A binder for this site on the phosphocarrier protein HPr faces a mixed surface. Hydrophobic isoleucine, leucine and methionine side chains lie among serines, a glutamine and positively charged arginine and lysine. Covering the hydrophobic groups is generally favorable, but a polar group that loses its water needs another partner.

The target sequence is: MSTRTTTIAAASGLHARPAAMFVQAASKSGLAVTIGRPGETPVDARSILSVMGLGAKFGETVELSAEGDNADEVLDTLVANLQTDPEA

The starting binder is an antibody Fv: VH: EVQLVQSGAEVKKPGSSVKVSCKASGGTLRSFGISWVRQAPGQGLEWMGGILLIFDMTNYAQKFQGRVTITADESTSTAYMELSSLRSEDTAVYYCARVNGEYFIGEIDSWGQGTLVTVSS VL: NFMLTQPHSVSESPGKTVTISCTRSSGNIGDNFVYWYQQRPGSAPTTVIYRDDERPSGVPDRFSGSIDSSSNSASLTISGLKTEDEADYYCQSDDAFELTMVFGGGTKLTVL

This is the structural model for those sequences.
Amino acid sequence: MSTRTTTIAAASGLHARPAAMFVQAASKSGLAVTIGRPGETPVDARSILSVMGLGAKFGETVELSAEGDNADEVLDTLVANLQTDPEA
Amino acid sequence: EVQLVQSGAEVKKPGSSVKVSCKASGGTLRSFGISWVRQAPGQGLEWMGGILLIFDMTNYAQKFQGRVTITADESTSTAYMELSSLRSEDTAVYYCARVNGEYFIGEIDSWGQGTLVTVSS
Amino acid sequence: NFMLTQPHSVSESPGKTVTISCTRSSGNIGDNFVYWYQQRPGSAPTTVIYRDDERPSGVPDRFSGSIDSSSNSASLTISGLKTEDEADYYCQSDDAFELTMVFGGGTKLTVL
């Protein structure tokens, strides 16, 4: 199992377009990716309802986890996604 | 199983508007996206826009921006597409479509029966 | 924004194999899922391939989908061609950045 921690760069938080782009990237990865606040029960990163329901705000720290042969590469890509504000 | 039932065919004059309804039966609109796709006679499928009601998200294809309005009424499980300033090239079959999962983009897994809108002078 | 280009028509004999291409004009075909729809005259479309290469329940395994990154295209392949396969076929992919769906222009398959 691989993990990464990052902060939400989108000014609107993980909502609407930032959430949709993140969820589509997670879904395309082929891995069961999870996202959550550190120390809390994570949610399925491939579910737009779960991700938007998480309510992660601008500047908030989140933890990503995945298992699989290319988990580190997938997580690095998703971290880069979260570190970009697509609405800027 | 969700079924999408659309309003009946319409004949319109150029310059007028049309509002097509799409009622979901066997489920609710709150938990899935609805997209609108049209098809002019002998032509291909053209995405117009979509709505994801639970998050108040709507988006439109650039071609229709400013002429199309997509809305939904959760209490009646009905989505609507209104197209204004109609022209003869707007003559088409208009489909509502359920988007699989939680987006208004993605796989279309259920189509309404289609609504023919004819724009003629 | 990008376009998806399909051949206008293809034809082939019963029992043979046909491949319908779907070429993305910009960006990478592999960045977003591709879906394929079959439409018979007078009917709404139905899904034959979703998520690049998966078949819905009830779609025969002679329908297959694939992605070719080198040509920036997706393909629908129909083997063991039957006369009931005669239909229009559309590819679709999404622009997750713009939150739009993009359809290909459609391909008329004739089974001779």

Residues are numbered sequentially along each chain. Binder residues are marked heavy-chain or light-chain. All structures and binding effects here are computed rather than measured, and they may be mistaken. Each candidate is made from the running best and compared with it, beginning with the starting design.

Light-chain Phe33, in CDR-L1, rests against target Ser27 and Lys28. What verdict describes the predicted effect of Phe33Thr on binding? Decline, and a large one, so the mutation is dropped. No reliable binding pose emerges. Threonine is probably too small to cover the surface that the ring covers.

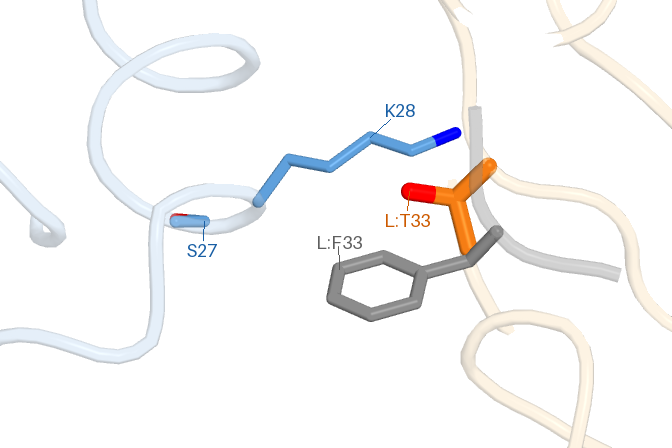
Light-chain Phe33Thr, with the old side chain in gray, the new one in orange, and target Ser27 and Lys28 in blue. These views use one predicted model apiece and draw its polar contacts as dashes; the text goes by what most predictions agree on, which may be fewer bonds.

Light-chain Asp31 grazes target Lys28, while light-chain Asp52, in CDR-L2, forms a salt bridge with it. Does combining Asp31Arg with Asp52His leave binding unchanged? No, predicted binding falls sharply, and the pair is rejected. The pose is uncertain. Removing two negative charges and adding a positive one near a lysine is a plausible cause, though the mutations cannot be judged separately.

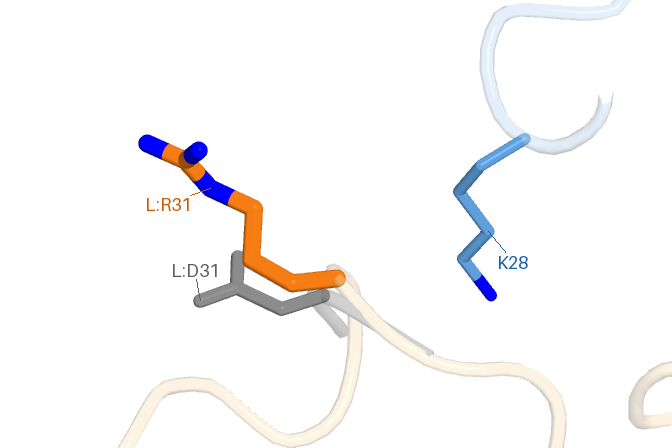
Light-chain Asp31Arg near target Lys28, with the candidate laid onto the earlier pose.

Suppose that light-chain Phe33Tyr, which adds a hydroxyl to the ring against target Ser27 and Lys28, is said to impair recognition. Is that true? True, predicted recognition is severely impaired, and phenylalanine stays. The complex cannot be modelled with confidence. An aromatic ring alone seems insufficient, perhaps because the hydroxyl lacks room or a partner.

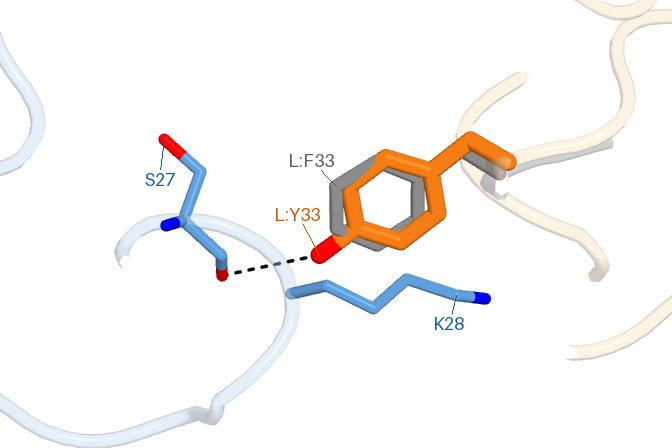
Light-chain Phe33Tyr with target Ser27 and Lys28.

Light-chain Ala96, in CDR-L3, lies against target Gln24. What binding consequence is predicted for Ala96Ser? None, or close to it, so alanine remains. The serine contacts target Met21 instead, suggesting that either small side chain fits here.

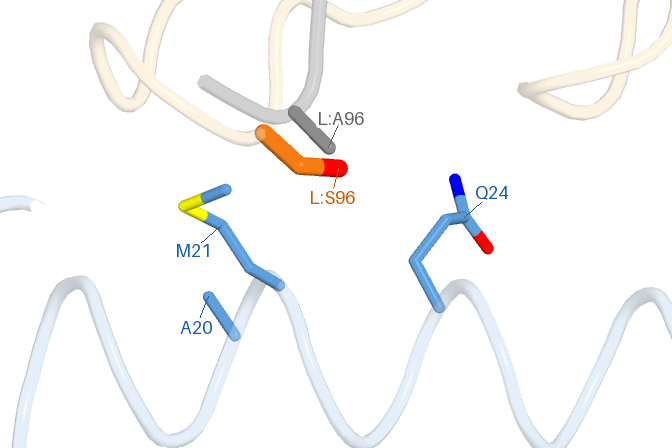
Light-chain Ala96Ser among target Ala20, Met21 and Gln24.

Light-chain Phe33Asp puts a carboxylate in place of the ring that meets target Ser27 and Lys28. Does it leave binding unchanged? No, computed binding goes down, and the candidate is set aside without a dependable pose. A charge complementary to lysine apparently cannot replace the nonpolar ring, which also outperforms threonine and tyrosine.

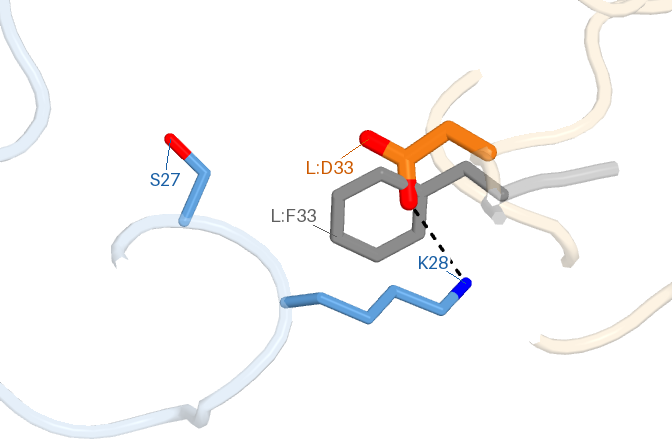
Light-chain Phe33Asp with target Ser27 and Lys28.

Heavy-chain Tyr103, in CDR-H3, contacts target Val23 and Ile48. Light-chain Phe97 lies against target Met21 and Pro86 and has a backbone hydrogen bond with Arg17. Is it true that Tyr103His with Phe97Val would impair recognition? True, the predicted loss is large, and neither is kept. The new contacts cannot be placed reliably. Shrinking two aromatic side chains probably costs packing, but the share of each is unknown.

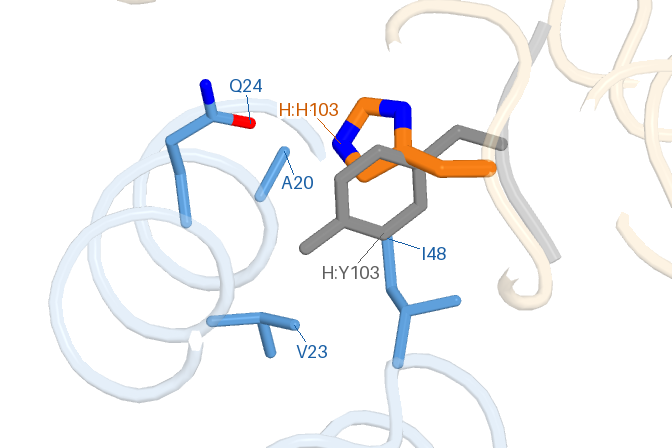
Heavy-chain Tyr103His with target Ala20, Val23, Gln24 and Ile48.

Heavy-chain Ser31, in CDR-H1, makes no consistent contact with the target. What effect on binding is expected from Ser31Glu? Essentially none, and the running best stands. Glutamate just reaches target Leu49, whose hydrocarbon side chain presumably offers little to a carboxylate.

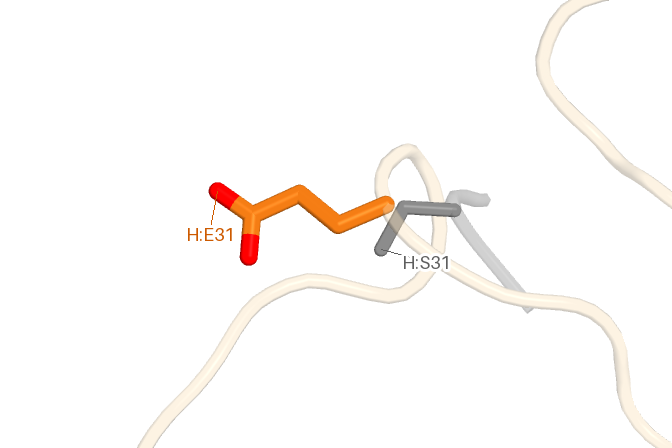
Heavy-chain Ser31Glu, with no target residue near enough to draw.

In CDR-L3, light-chain Asp94 brushes target Gln24, and light-chain Leu99 leans on target Arg17. Does binding hold steady with Asp94Pro and Leu99Pro together? No, it is predicted to weaken, so both are discarded. The pose is unresolved. Proline restricts the backbone and removes an amide hydrogen, so either substitution could distort the loop.

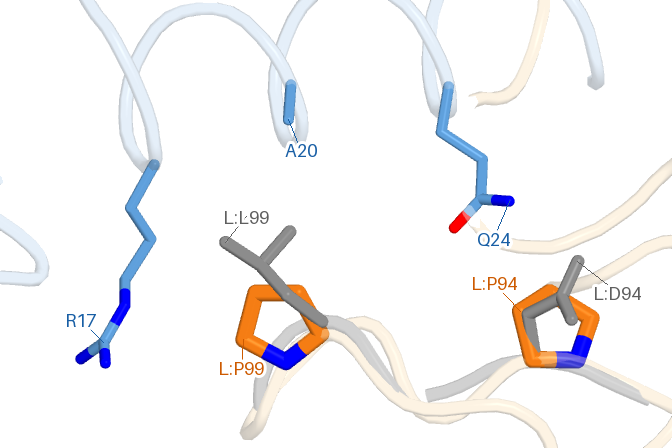
Light-chain Asp94Pro and Leu99Pro laid onto the earlier pose, with target Arg17, Ala20 and Gln24.

Heavy-chain Ile54Met alters a CDR-H2 residue that skims target Leu49, and heavy-chain Tyr103Ile replaces the ring against target Val23 and Ile48. Would this pair impair recognition? No, modelled recognition stays about level, and the starting design remains the running best. Methionine still only skims Leu49, and the new isoleucine packs against Ile48. In this pairing at least, an aliphatic side chain seems able to stand in for the ring.

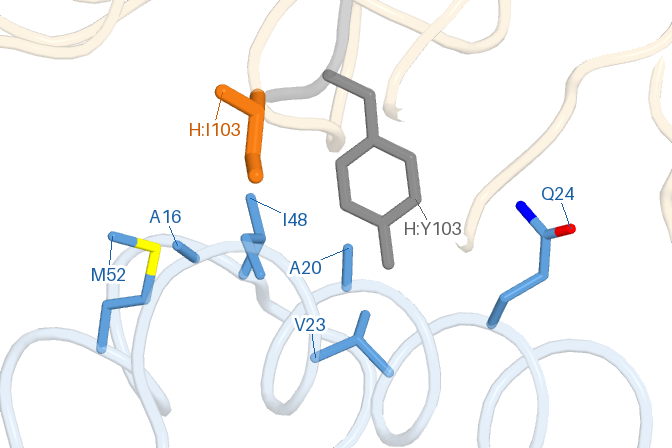
Heavy-chain Tyr103Ile with target residues including Val23, Ile48 and Met52.

Light-chain Asn32 hydrogen-bonds to target Gln24, whereas light-chain Met101 has no lasting target contact. Which word sums up the predicted effect of Asn32His with Met101Trp? Improvement, and this candidate becomes the running best.

Histidine keeps the bond to Gln24 and adds a backbone hydrogen bond with target Lys28. Elsewhere, light-chain Asp94 gains a hydrogen bond to Gln24, and heavy-chain Phe55 loses its packing against target Leu49. The added polar contacts may explain the gain. Tryptophan makes no steady target contact but could help shape the loops, so neither mutation earns the credit alone.

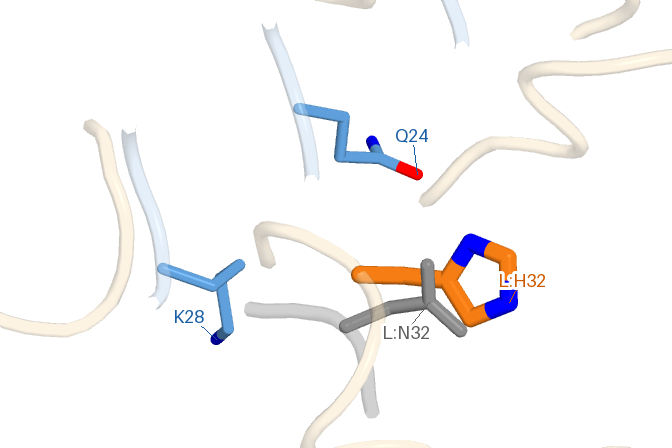
Light-chain Asn32His with target Gln24 and Lys28.

Light-chain His32 now bonds with target Gln24 and Lys28, and light-chain Ala96 sits against target Met21 and Gln24. Do His32Trp and Ala96Met together leave binding unchanged? No, predicted binding drops, and the pair is not retained. Tryptophan preserves the backbone bond with Lys28 but trades the hydrogen bond to Gln24 for packing. Methionine only grazes target Arg17 and Met21. The lost bond, a poorer fit for the longer side chain, or both could be responsible.

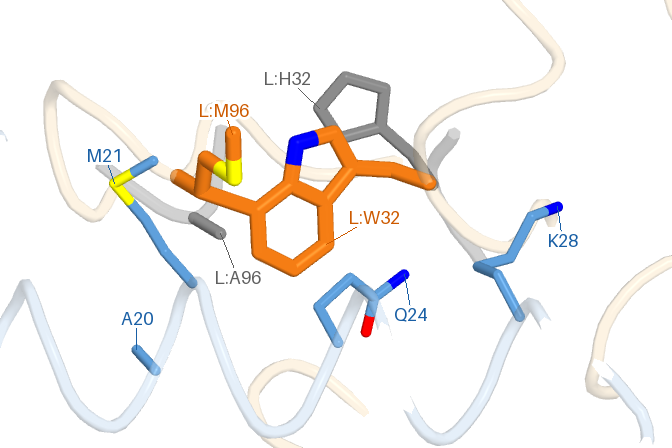
Light-chain His32Trp and Ala96Met with target Ala20, Met21, Gln24 and Lys28.

Heavy-chain Gly101, in CDR-H3, makes only faint contact with target Ile48 and Leu49. Is it true that Gly101Leu would impair recognition? Not true; recognition is predicted to improve, and the mutation joins the running best.

Leucine packs against Leu49. Heavy-chain Phe104 also gains contact with target Gln24, as does heavy-chain Ile105 with Ile48, although light-chain His32 loses its hydrogen bond to Gln24. This single mutation probably helps by covering hydrophobic surface and settling more of the loop onto the target.

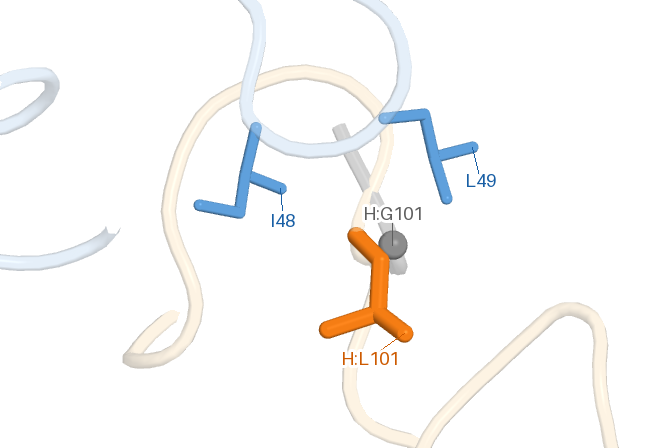
Heavy-chain Gly101Leu with target Ile48 and Leu49.

Heavy-chain Phe55, in CDR-H2, now covers target Ala16, Ile48 and Met52, while heavy-chain Tyr103 shares a backbone-to-backbone hydrogen bond with Ile48. What is predicted for Phe55Tyr with Tyr103Glu? Decline, so the running best is unchanged.

The new tyrosine meets target Leu49 and Met52. Glutamate lacks the backbone bond and merely brushes target Ser27 and Arg46, while light-chain His32 regains its bond to target Gln24. Extra polarity beside a hydrophobic patch may be the cost, but it cannot be assigned to one mutation.

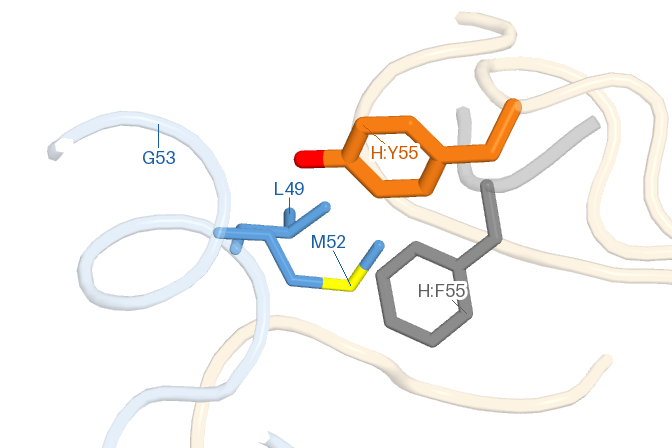
Heavy-chain Phe55Tyr with target Leu49, Met52 and Gly53, the earlier binder laid onto the new pose.

In the running best, heavy-chain Ser31 lightly touches target Leu49. Does Ser31Glu leave binding unchanged in this setting? Yes, computed binding is about the same, and serine stays. Glutamate makes the same marginal contact. Both tests suggest a position too peripheral for the added charge to matter.

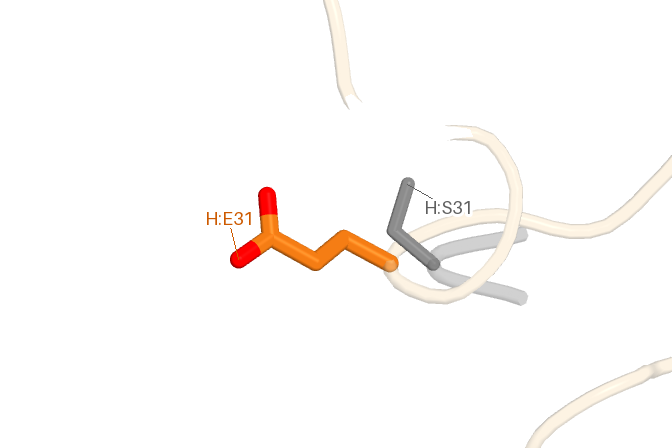
Heavy-chain Ser31Glu, with no target residue within drawing distance.

Heavy-chain Phe55Leu replaces the ring that contacts target Ala16, Ile48 and Met52. Would recognition suffer? No, it is predicted to stay roughly steady, and the mutation is not adopted. Leucine reaches the same residues, although light-chain Leu99 loses its packing against target Arg17. Hydrophobic bulk appears to matter more here than aromaticity.

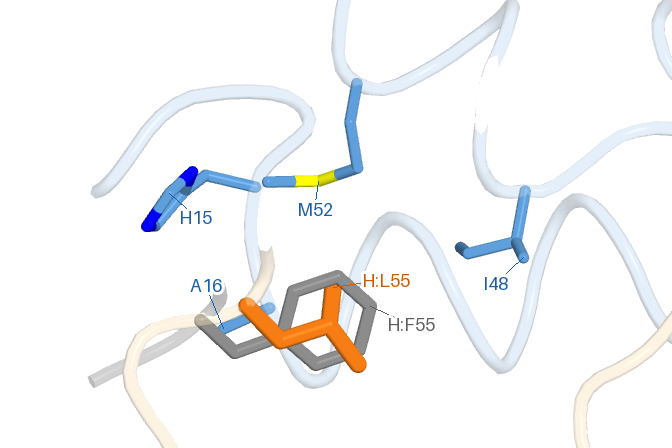
Heavy-chain Phe55Leu with target His15, Ala16, Ile48 and Met52.

Light-chain Asp94 hydrogen-bonds to target Gln24 in the running best. What verdict describes the predicted consequence of Asp94Tyr? Improvement, and the mutation is carried forward.

Tyrosine hardly contacts Gln24, but light-chain His32 now both packs against that glutamine and hydrogen-bonds to it. Heavy-chain Phe55 trades contact with target Ala16 for Leu49, while heavy-chain Leu101 stops packing against Leu49. The tyrosine's own contacts do not explain the gain, which may come from repositioning other residues.

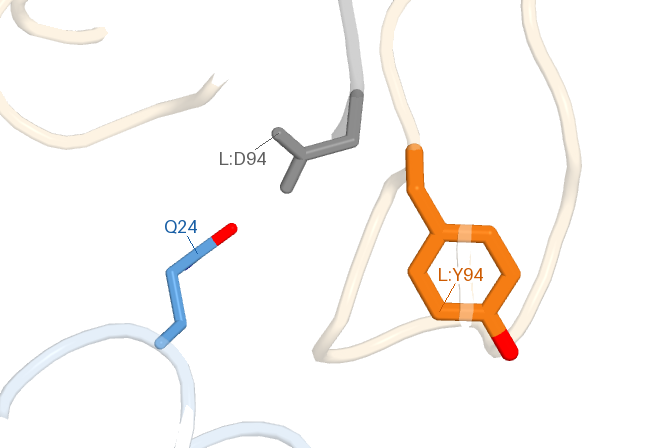
Light-chain Asp94Tyr with target Gln24.

Heavy-chain Thr58, in CDR-H2, has no persistent target contact. Does Thr58Glu leave binding unchanged? Yes, the prediction is much the same, and threonine stays. Glutamate also finds no steady partner on the target, probably because it lies too far away.

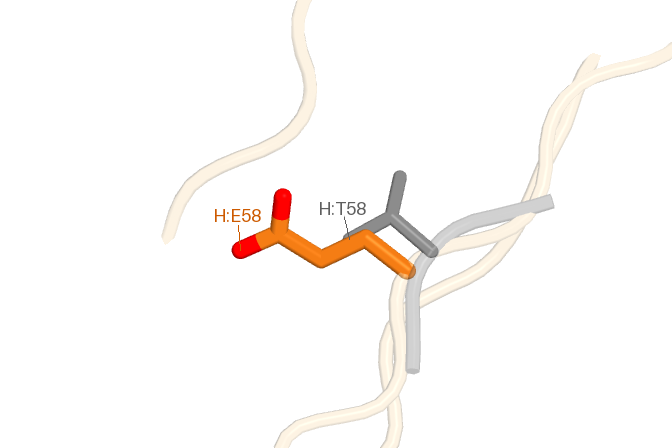
Heavy-chain Thr58Glu, with no target residue close enough to show.

The overall best design carries heavy-chain Gly101Leu and light-chain Asn32His, Asp94Tyr and Met101Trp. It is predicted to bind far better than the starting design, and its interface is modelled with confidence.

Its sequence is: VH: EVQLVQSGAEVKKPGSSVKVSCKASGGTLRSFGISWVRQAPGQGLEWMGGILLIFDMTNYAQKFQGRVTITADESTSTAYMELSSLRSEDTAVYYCARVNLEYFIGEIDSWGQGTLVTVSS VL: NFMLTQPHSVSESPGKTVTISCTRSSGNIGDHFVYWYQQRPGSAPTTVIYRDDERPSGVPDRFSGSIDSSSNSASLTISGLKTEDEADYYCQSYDAFELTWVFGGGTKLTVL

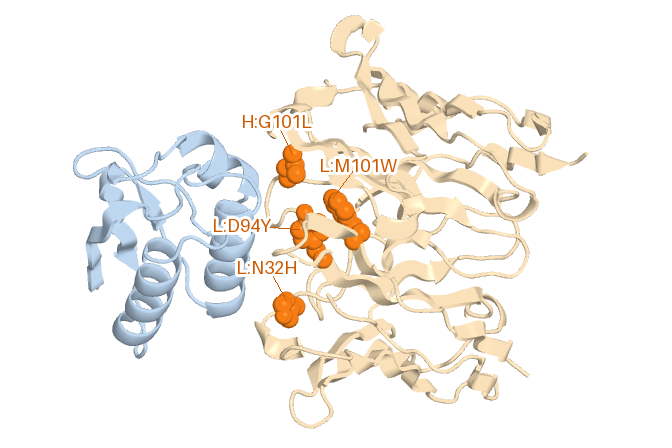
The whole final complex, with the target in pale blue, the binder in pale orange and the side chains that differ from the start as orange spheres.

Around target Ile48, Leu49 and Met52, the predictions favor nonpolar cover from heavy-chain Phe55, Leu101 and Ile105. Leucine does better than glycine at heavy-chain position 101 and about as well as phenylalanine at 55. Backbone hydrogen bonds also hold CDR-H3 in place, linking heavy-chain Leu101, Glu102 and Tyr103 to target Leu49, Ser47 and Ile48, respectively.

Around target Gln24, Ser27 and Lys28, the predictions favor packing combined with polar partners. Light-chain Phe33 supplies an unsubstituted ring, light-chain Asp52 a salt bridge, and heavy-chain Phe104 a surface against the glutamine. Light-chain His32, tested together with Trp101, supplies hydrogen bonds, and light-chain Tyr94 seems to help indirectly. Toward target Arg17 and Met21, the modelled interface uses a small residue at light-chain position 96 and the larger hydrophobic light-chain Phe97 and Leu99.

The predictions argue most directly against replacing light-chain Phe33 with a more polar residue, even tyrosine. Paired mutations give less specific warnings against removing negative charge near target Lys28, putting prolines in CDR-L3, enlarging light-chain positions 32 and 96 together, shrinking heavy-chain Tyr103 and light-chain Phe97 together, or adding polarity beside the hydrophobic patch. Glutamate at the peripheral heavy-chain positions 31 and 58 brings no predicted benefit.